# Antibody Fv design review: protein BatD

The target is protein BatD from an unclassified member of Candidatus Omnitrophota, possibly a single domain of it: MFRAILVSLATLLGSAIAEAAPDQAGPPDVQLSVQVDRTTVDVGEQLALTITVEGNVQQVELEPVEFPKAFRVVAQSRSTHLAMEAGQVKRSISLVYALTALEPGQFTLGPFEARRRGQSLLSDPLEITVNKPALPPTLEPSERFVL

The starting Fv is: VH: QVQLQESGPGLVKPSETLSLTCTVSGGSISSSNYYWGWIRQPPGKGLEWIGSIYSDGYTSYNPSLKSRVTISVDTSKNQFSLKMNSMTAADTAVYYCARIPYGVRDGGLTWRRNYFDYWGQGTLVTVSS VL: QSALTQPPSVSGAPGQRVAISCTGSSAKGESVTRLHWYQQLPRTAPKLLIYGSNKRPSGVPDRFSGSQSGTSASLVITGLQPEDEADYFCQSRILGSDYLVFGTGTKVTVL

A model of the two together, with the target as the first chain:
């Protein structure tokens, strides 16, 4: 509940010692996560990237999301979810991008950044591999479909 | 049409404190849509961001200047101000105030805009004994 | 040393195309976000020229264009005119911080 360790460090060591080594290691009041449904696609295929901001999401500053020219955003959506945790309502906002792969290669998505006054949350970058489509197989008629 | 105008002394002695004020007209400093910034430019040299402030007093500073800079806002006068302690000859520069757009998006998320869309005309501050 | 490096000068004849590079560091703690550009005519304040990597504010001619890939950006002026002779600065934010940084500046000379 309350971080009595920081306020009560003086209590643990006696009243004469103020907070000597504050441990404000509690979680930030906002968290950022980024996910993809797959990391390997062929040219022309789609993948879905989801950015989720959770917790006290008011006044969260999100850096505008941009993708390499090898991808085209073909759809995007936003959803809001509410959850009860320890008697508190937590809000999460998810941004979902559908991306079509346009060029073969290896590409980095992100890192993505959310900030709230003095707090910076950075996602890990995501590595995406885009392959050329395979050529159709060649069939030899006499060998494959003889009854 | 928003306009920004710097005012303050053009000459400061070494070791003393610079105090500048930016007066905003044609718009409100209390608007939730803007941060307000200070930038300087030594003669013949490049631009350096000093710091920025929001109407509620939240500030951000250039780390190299943070120990001697204070930016404040006075919403009743539609002004924001810069104080810089311990001035030296290296601080001789044109000082600009400027506006930074700050948007609000649906769902409580805000998209950051980190550029200066309107600038004051600048005021030269010379540090000399 | 600035986190955003530009050539000190570029030049071109009227009607020609010039390009100004702006290169950010990829070093940890020094990566930059979207770049913006300012034009500074002699003895005047800077003016916003390009924002969000490639967007022009109202009143900026379409002969000015911007592009960005990662931490590298370019400002292109086509149809160069005598009034384009000015200093040009790129500017961005250091990723993970509130720190705003300007490029080293480029003087454009019209021959």
């Amino acid at each position: 509940m309350f971080r009595a360790i920081l306020v009560s460090l003086a209590t643990l060591l006696g009243s004469a010692i103020a907070e000597a080594a504050p441990d404000q290691a509690g979680p930030p009041d906002v968290q950022l996560s980024v996910q993809v449904d797959r990391t390997t696609v062929d040219v022309g295929e789609q993948l879905a990237l989801t950015i989720t901001v959770e917790g006290n999401v008011q006044q969260v500053e999100l850096e505008p999301v941009e993708f390499p020219k090898a991808f085209r955003v073909v759809a995007q959506s936003r959803s809001t979810h509410l959850a009860m945790e320890a008697g508190q309502v937590k809000r999460s906002i998810s941004l979902v991008y559908a991306l079509t792969a346009l060029e073969p290669g290896q590409f980095t998505l992100g890192p993505f950044e959310a900030r709230r006054r003095g707090q910076s949350l950075l996602s890990d970058p995501l590595e995406i591999t885009v392959n050329k489509p395979a050529l159709p197989p060649t069939l030899e008629p006499s060998e494959r479909f003889v009854l | 049409q928003v306009q920004l105008q710097e005012s303050g002394p053009g000459l400061v002695k070494p070791s003393e404190t610079l105090s500048l004020t930016c007066t905003v007209s044609g718009g409100s400093i209390s608007s939730s849509n803007y941060y307000w910034g200070w930038i300087r430019q030594p003669p013949g040299k490049g631009l350096e961001w000093i710091g920025s402030i929001y109407s509620d007093g939240y500030t951000s500073y250039n780390p190299s200047l943070k120990s001697r800079v204070t930016i404040s806002v006075d919403t009743s006068k539609n002004q924001f101000s810069l104080k810089m302690n311990s001035m030296t000859a290296a601080d001789t520069a044109v000082y600009y105030c400027a506006r930074i757009p700050y948007g609000v998006r649906d769902g409580g998320l805000t998209w950051r805009r980190n550029y200066f869309d309107y600038w004051g005309q600048g005021t030269l501050v010379t540090v000399s004994s | 040393q600035s986190a955003l490096t530009q050539p000190p000068s570029v030049s071109g004849a009227p009607g020609q195309r010039v390009a100004i590079s702006c290169t950010g560091s990829s070093a940890k703690g020094e990566s930059v976000t979207r770049l913006h550009w300012y034009q500074q005519l002699p003895r005047t304040a800077p003016k916003l020229l390009i924002y969000g990597s490639n967007k022009r504010p109202s009143g900026v001619p379409d002969r000015f264009s911007g592009s960005q890939s990662g931490t590298s950006a370019s400002l292109v002026i086509t149809g160069l005119q005598p009034e384009d002779e000015a200093d040009y600065f790129c500017q961005s934010r250091i990723l993970g911080s509130d720190y705003l940084v300007f490029g080293t500046g480029t003087k454009v000379t019209v021959l």

The site centers on an acidic loop carrying E61, E63 and E66. Beside it lie a hydrophobic patch (L62, P64, I93, L95) and a charged stretch (E113, R115, R117). CDR-H3 pairs with the loop backbone and covers the patch, while CDR-H2 and CDR-L3 meet the charged stretch.

Binder residues are marked VH or VL and numbered sequentially along each chain; unmarked residues belong to the target. All structures and outcomes here come from computation, not experiment.

## 1. VH G107M/R112I and VL D98Q

This mutant comes out far behind the starting sequence in the prediction. It cannot be placed reliably on the target, so its contacts are unknown. The swaps remove the charges behind two salt bridges, VH R112 to E61 and VL D98 to R115, and enlarge a loop glycine. Any of these could contribute.

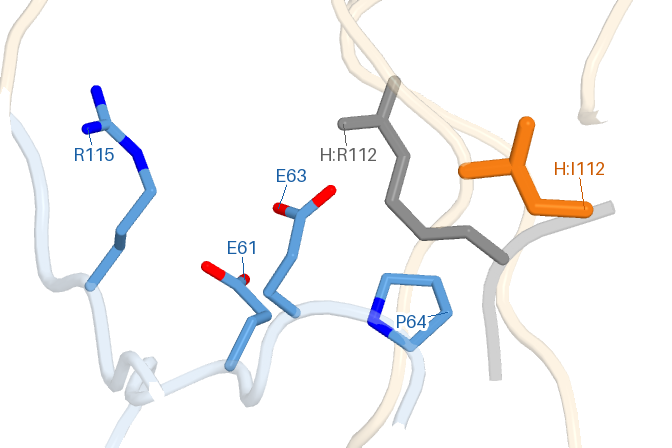
VH R112I is shown near E61, E63 and R115, with the old side chain gray, the new one orange and target residues blue. Only one of the repeated predictions is pictured each time, with dashes for its possible hydrogen bonds; the text goes by what most predictions agree on, which may be fewer bonds.

## 2. VH D56N/L109Y/W111S

The prediction puts these swaps far behind, with no dependable pose. In the parent sequence, VH D56 pairs with R117, VH L109 rests on V60 and I93, and VH W111 covers L62, E63, P64 and L95. Serine probably leaves much of that surface bare, though its effect is not isolated.

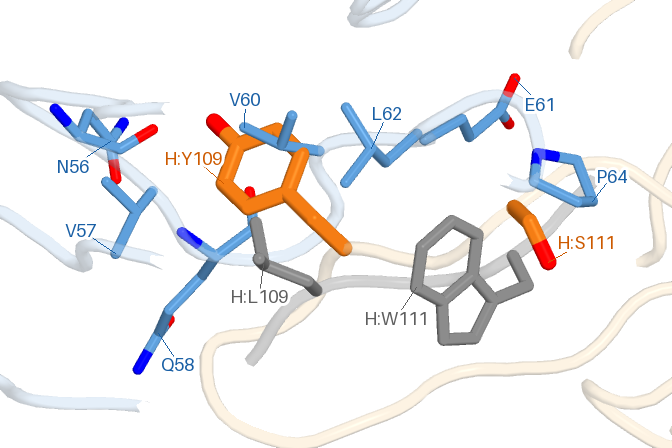
VH W111S and VH L109Y are overlaid on the parent pose near V60, L62 and P64.

## 3. VH Y102R and VL S31R

The pair comes out ahead and becomes the parent sequence. VH R102 replaces tyrosine's hydrogen bond to E61 with a salt bridge, a natural match for a carboxylate. VL R31 reaches P111, where serine made no lasting contact. VH Y35 also settles against E61, and VH L109 against L95. Either swap may supply the gain.

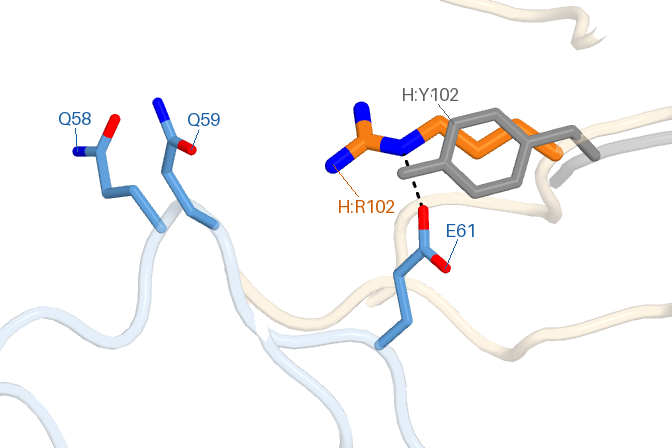
VH Y102R is shown with Q58, Q59 and E61.

## 4. VH T110I

This single swap moves ahead in the prediction and is carried forward. Isoleucine keeps the packing against E61 and the backbone hydrogen bond to L62, and adds one to V60. Nearby, VH R102 now bonds to Q59 and VH R105 to the Q58 backbone. The new side chain cannot hydrogen bond, so it may help by seating the loop better.

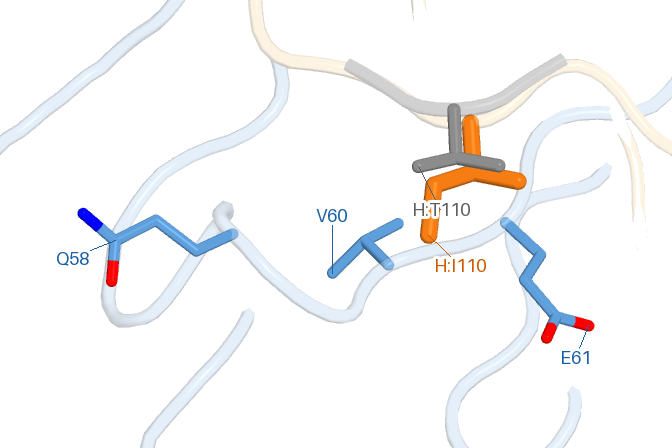
VH T110I is shown with Q58, V60 and E61.

## 5. VH G108D/Y115D

The mutant finishes level with the parent sequence, which stays. Where glycine only grazed the target, VH D108 meets V57 and Q58, bonds to the Q59 backbone and forms a salt bridge with R91. Neither residue at VH 115 holds a contact. Hydrogen bonds lost elsewhere, to G118, Q58 and E63, may cancel the gains.

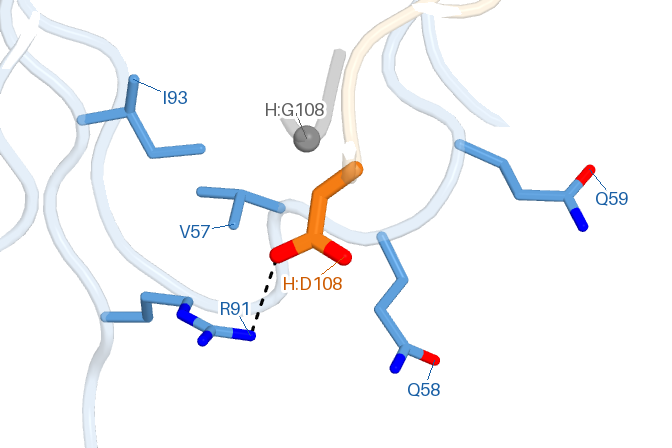
VH G108D is shown with V57, Q58, Q59 and R91.

## 6. VH I110T/R112F and VL R31S

These swaps fall behind in the prediction. The pose shifts, and VH F112 loses arginine's salt bridge to E61 and backbone bond to L62. VL S31 lets go of G110 and P111, while VH T110 keeps its backbone pairing. The lost charge beside E61 is a plausible cost, but two adopted swaps are undone along with it.

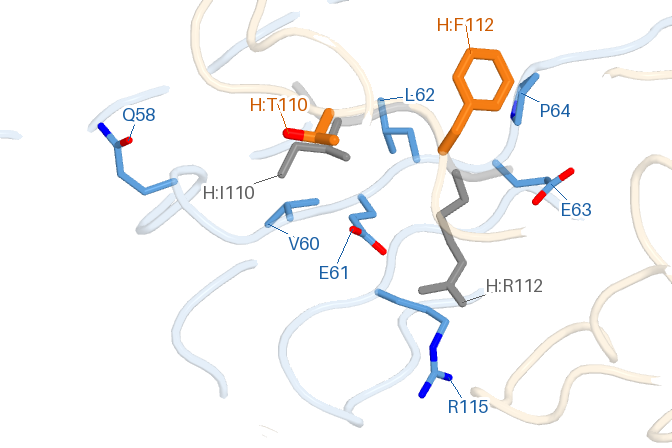
VH R112F and VH I110T are shown with V60, E61, L62 and R115.

## 7. VH V104I/I110T and VL R31S

This combination lands far behind. VH T110 drops the backbone bond to V60, VL S31 gives up G110 and P111, and the hydrogen bonds to Q58 and Q59 disappear. VH 104 has no stable contact before or after. The contacts do not clearly explain why this fares worse than mutant 6, which shares both reversions.

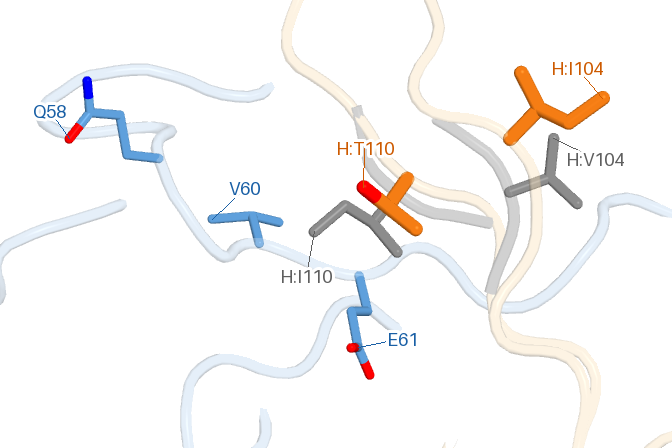
VH I110T and VH V104I are shown with Q58, V60 and E61.

## 8. VH Y58S and VL R34G/R93F

The mutant trails the parent sequence by a wide margin. VH S58 loses the ring's hold on R117 and G118. VL G34 gives up the salt bridge to E66, and VL F93 merely leans on E63 where arginine paired with both E63 and E113. Stripping positive charge from this acidic surface probably accounts for part of the loss.

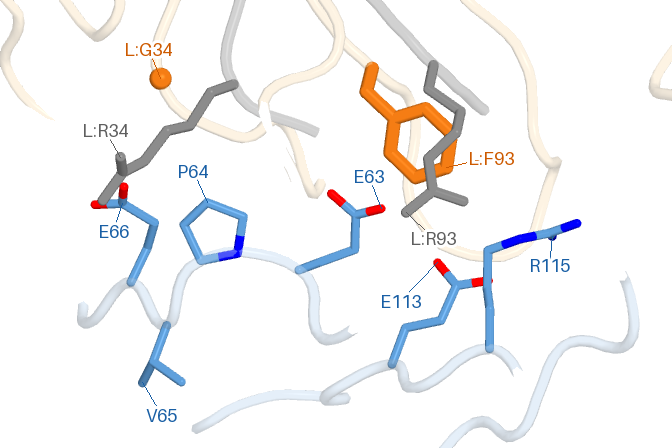
VL R93F and VL R34G are shown with E63, P64, E66 and E113.

## 9. VL D98E

The prediction is essentially unchanged, and the swap is not kept. Glutamate preserves the salt bridge to R115 and adds packing against it, but also brings its charge near E61. That repulsion may offset the extra contact.

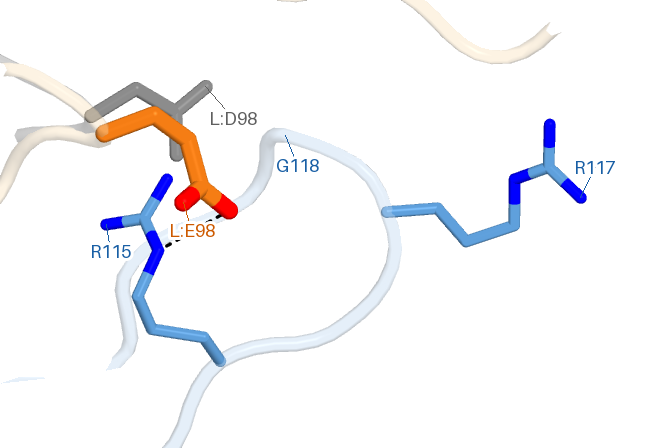
VL D98E is shown with R115, R117 and G118.

## 10. VH Y35F/G108D and VL L95F

Together these come out behind. Without the hydroxyl, VH F35 loses the hydrogen bond to E61, and VH R102 stops packing there too. VH D108 again pairs with R91, and VL F95 touches the same residues as leucine did. Looser contact with E61 is the likeliest cost, though the swaps cannot be separated.

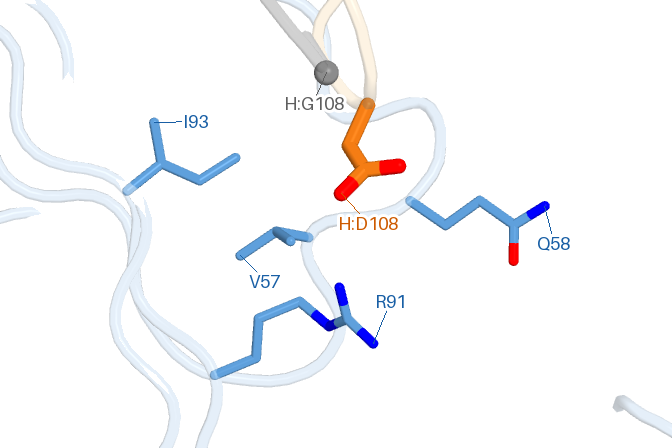
VH G108D is shown with V57, Q58, R91 and I93.

## 11. VL D98L

Leucine here puts the design behind in the prediction. It lies against R115 but cannot form aspartate's salt bridge, and VH Y58 loses its bond to the G118 backbone. Since glutamate holds level, negative charge seems to matter more at this position than exact length.

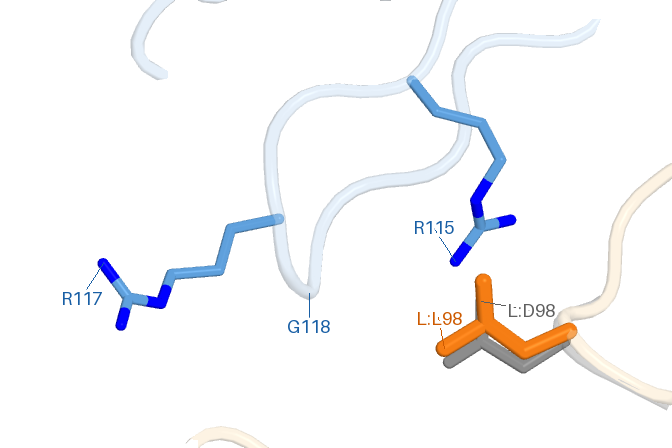
VL D98L is shown with R115, R117 and G118.

## 12. VH Y58F/L109Y and VL G96Y

This mutant drops far behind. VH Y109 adds a hydrogen bond to R78, and VL Y96 adds packing against E113 and L122. However, VH F58 loses its bond to G118, VH W111 leaves L95, and the bonds to Q58 and Q59 vanish. The added rings may gain local contacts by displacing their neighbors.

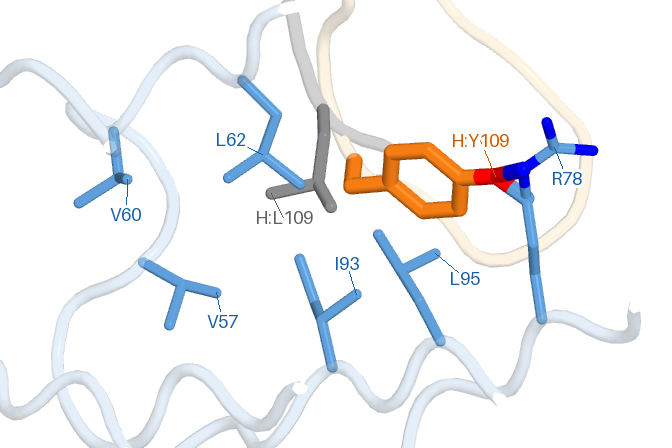
VH L109Y is shown with L62, R78, I93 and L95.

## 13. VH Y35R and VL T33K

The prediction places this pair behind the parent sequence. VH R35 loses tyrosine's hydrogen bond to E61 and finds no steady partner. VL K33 only brushes E63 and E113, whereas threonine sat against E63. Neither forms a salt bridge, suggesting that positive charge needs the right geometry even beside acids.

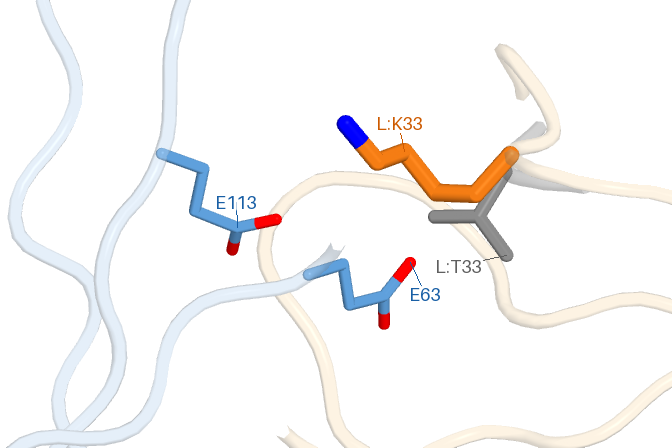
VL T33K is shown with E63 and E113.

## 14. VH I110L/R112K and VL R34K

These swaps come out ahead and enter the parent sequence. VH K112 keeps the salt bridge to E61 and the backbone bond to L62, without arginine's close approach to the like charge of R115. VL K34 retains P64 and E66. VH L110 still pairs with L62 but loses V60 and E61. Reduced repulsion from R115 could explain the gain, although no mutant isolates it.

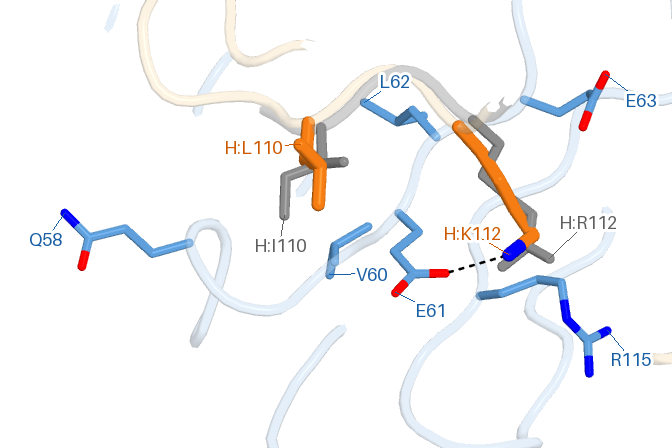
VH R112K and VH I110L are shown with V60, E61, L62 and R115.

## 15. VH K112Y

On its own, this swap falls far behind in the prediction. Tyrosine keeps lysine's packing against E61 and R115 and its backbone bond to L62, but the salt bridge to E61 is gone. VL G96 also loses its bond to R115. With the packing preserved, the result points to a need for positive charge here.

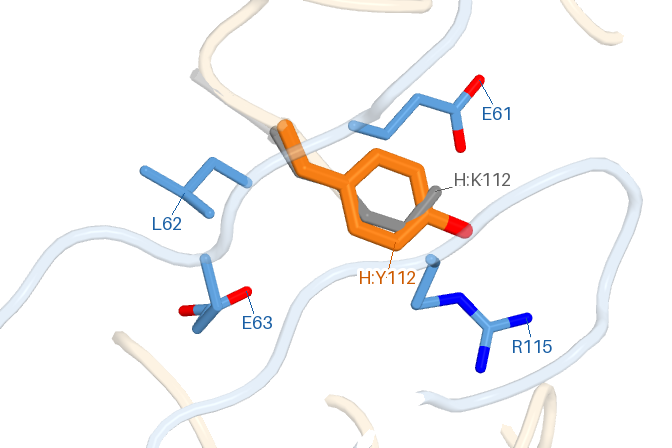
VH K112Y is shown with E61, L62, E63 and R115.

## 16. VH Y35Q

The mutant ends up far behind the parent sequence. Tyrosine both packs against E61 and hydrogen bonds to it; glutamine does neither. VH R102 loses its packing on E61 and VH K112 on R115, so the rigid ring may both position its hydroxyl and support the surrounding side chains.

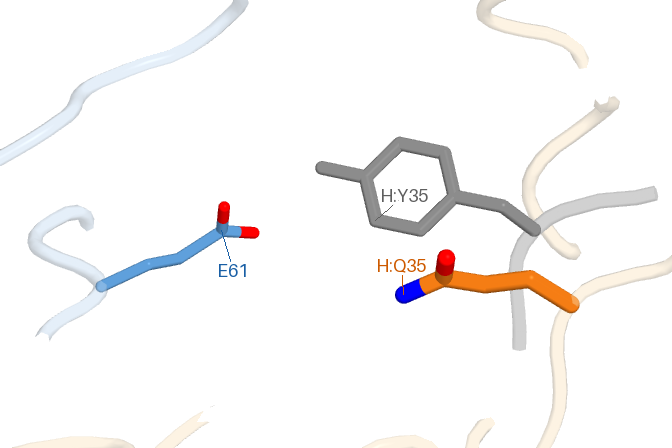
VH Y35Q is shown with E61.

## The resulting design and what the target favors

Mutant 14 is the best overall, far ahead of the start in the prediction and with a confidently modelled interface. It carries VH Y102R/T110L/R112K and VL S31R/R34K.

Its sequence is: VH: QVQLQESGPGLVKPSETLSLTCTVSGGSISSSNYYWGWIRQPPGKGLEWIGSIYSDGYTSYNPSLKSRVTISVDTSKNQFSLKMNSMTAADTAVYYCARIPRGVRDGGLLWKRNYFDYWGQGTLVTVSS VL: QSALTQPPSVSGAPGQRVAISCTGSSAKGERVTKLHWYQQLPRTAPKLLIYGSNKRPSGVPDRFSGSQSGTSASLVITGLQPEDEADYFCQSRILGSDYLVFGTGTKVTVL

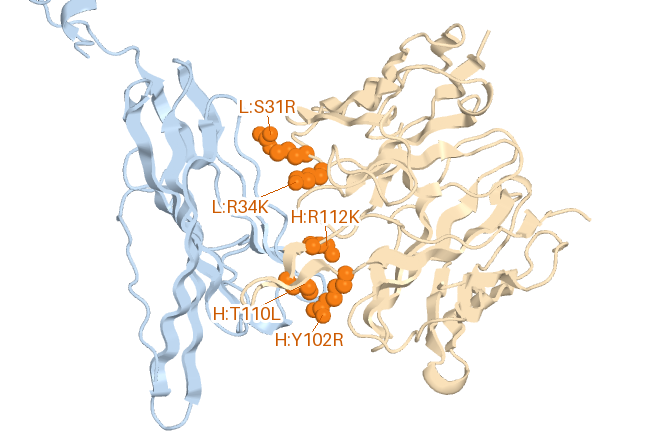
The final complex shows the target in pale blue and the binder in pale orange, with side chains that differ from the start as orange spheres.

The predictions favor surrounding E61 with a tyrosine at VH 35 and positive side chains at VH 102 and VH 112. Single swaps support the tyrosine and the charge at VH 112, as well as an acid at VL 98, either aspartate or glutamate, facing R115. They also support an aliphatic residue at VH 110, whose backbone pairs with L62.

Evidence from combined swaps is less direct. It favors keeping VH L109 and VH W111 on the hydrophobic patch, VH D56 and VH Y58 against R117, and basic residues at VL 34 for E66 and VL 93 for E63 and E113.

The predictions argue against replacing these charged partners with neutral ones, crowding the loops with extra aromatic rings, or adding positive charge where it cannot pair. New contacts bring no clear predicted benefit when existing hydrogen bonds are lost in exchange.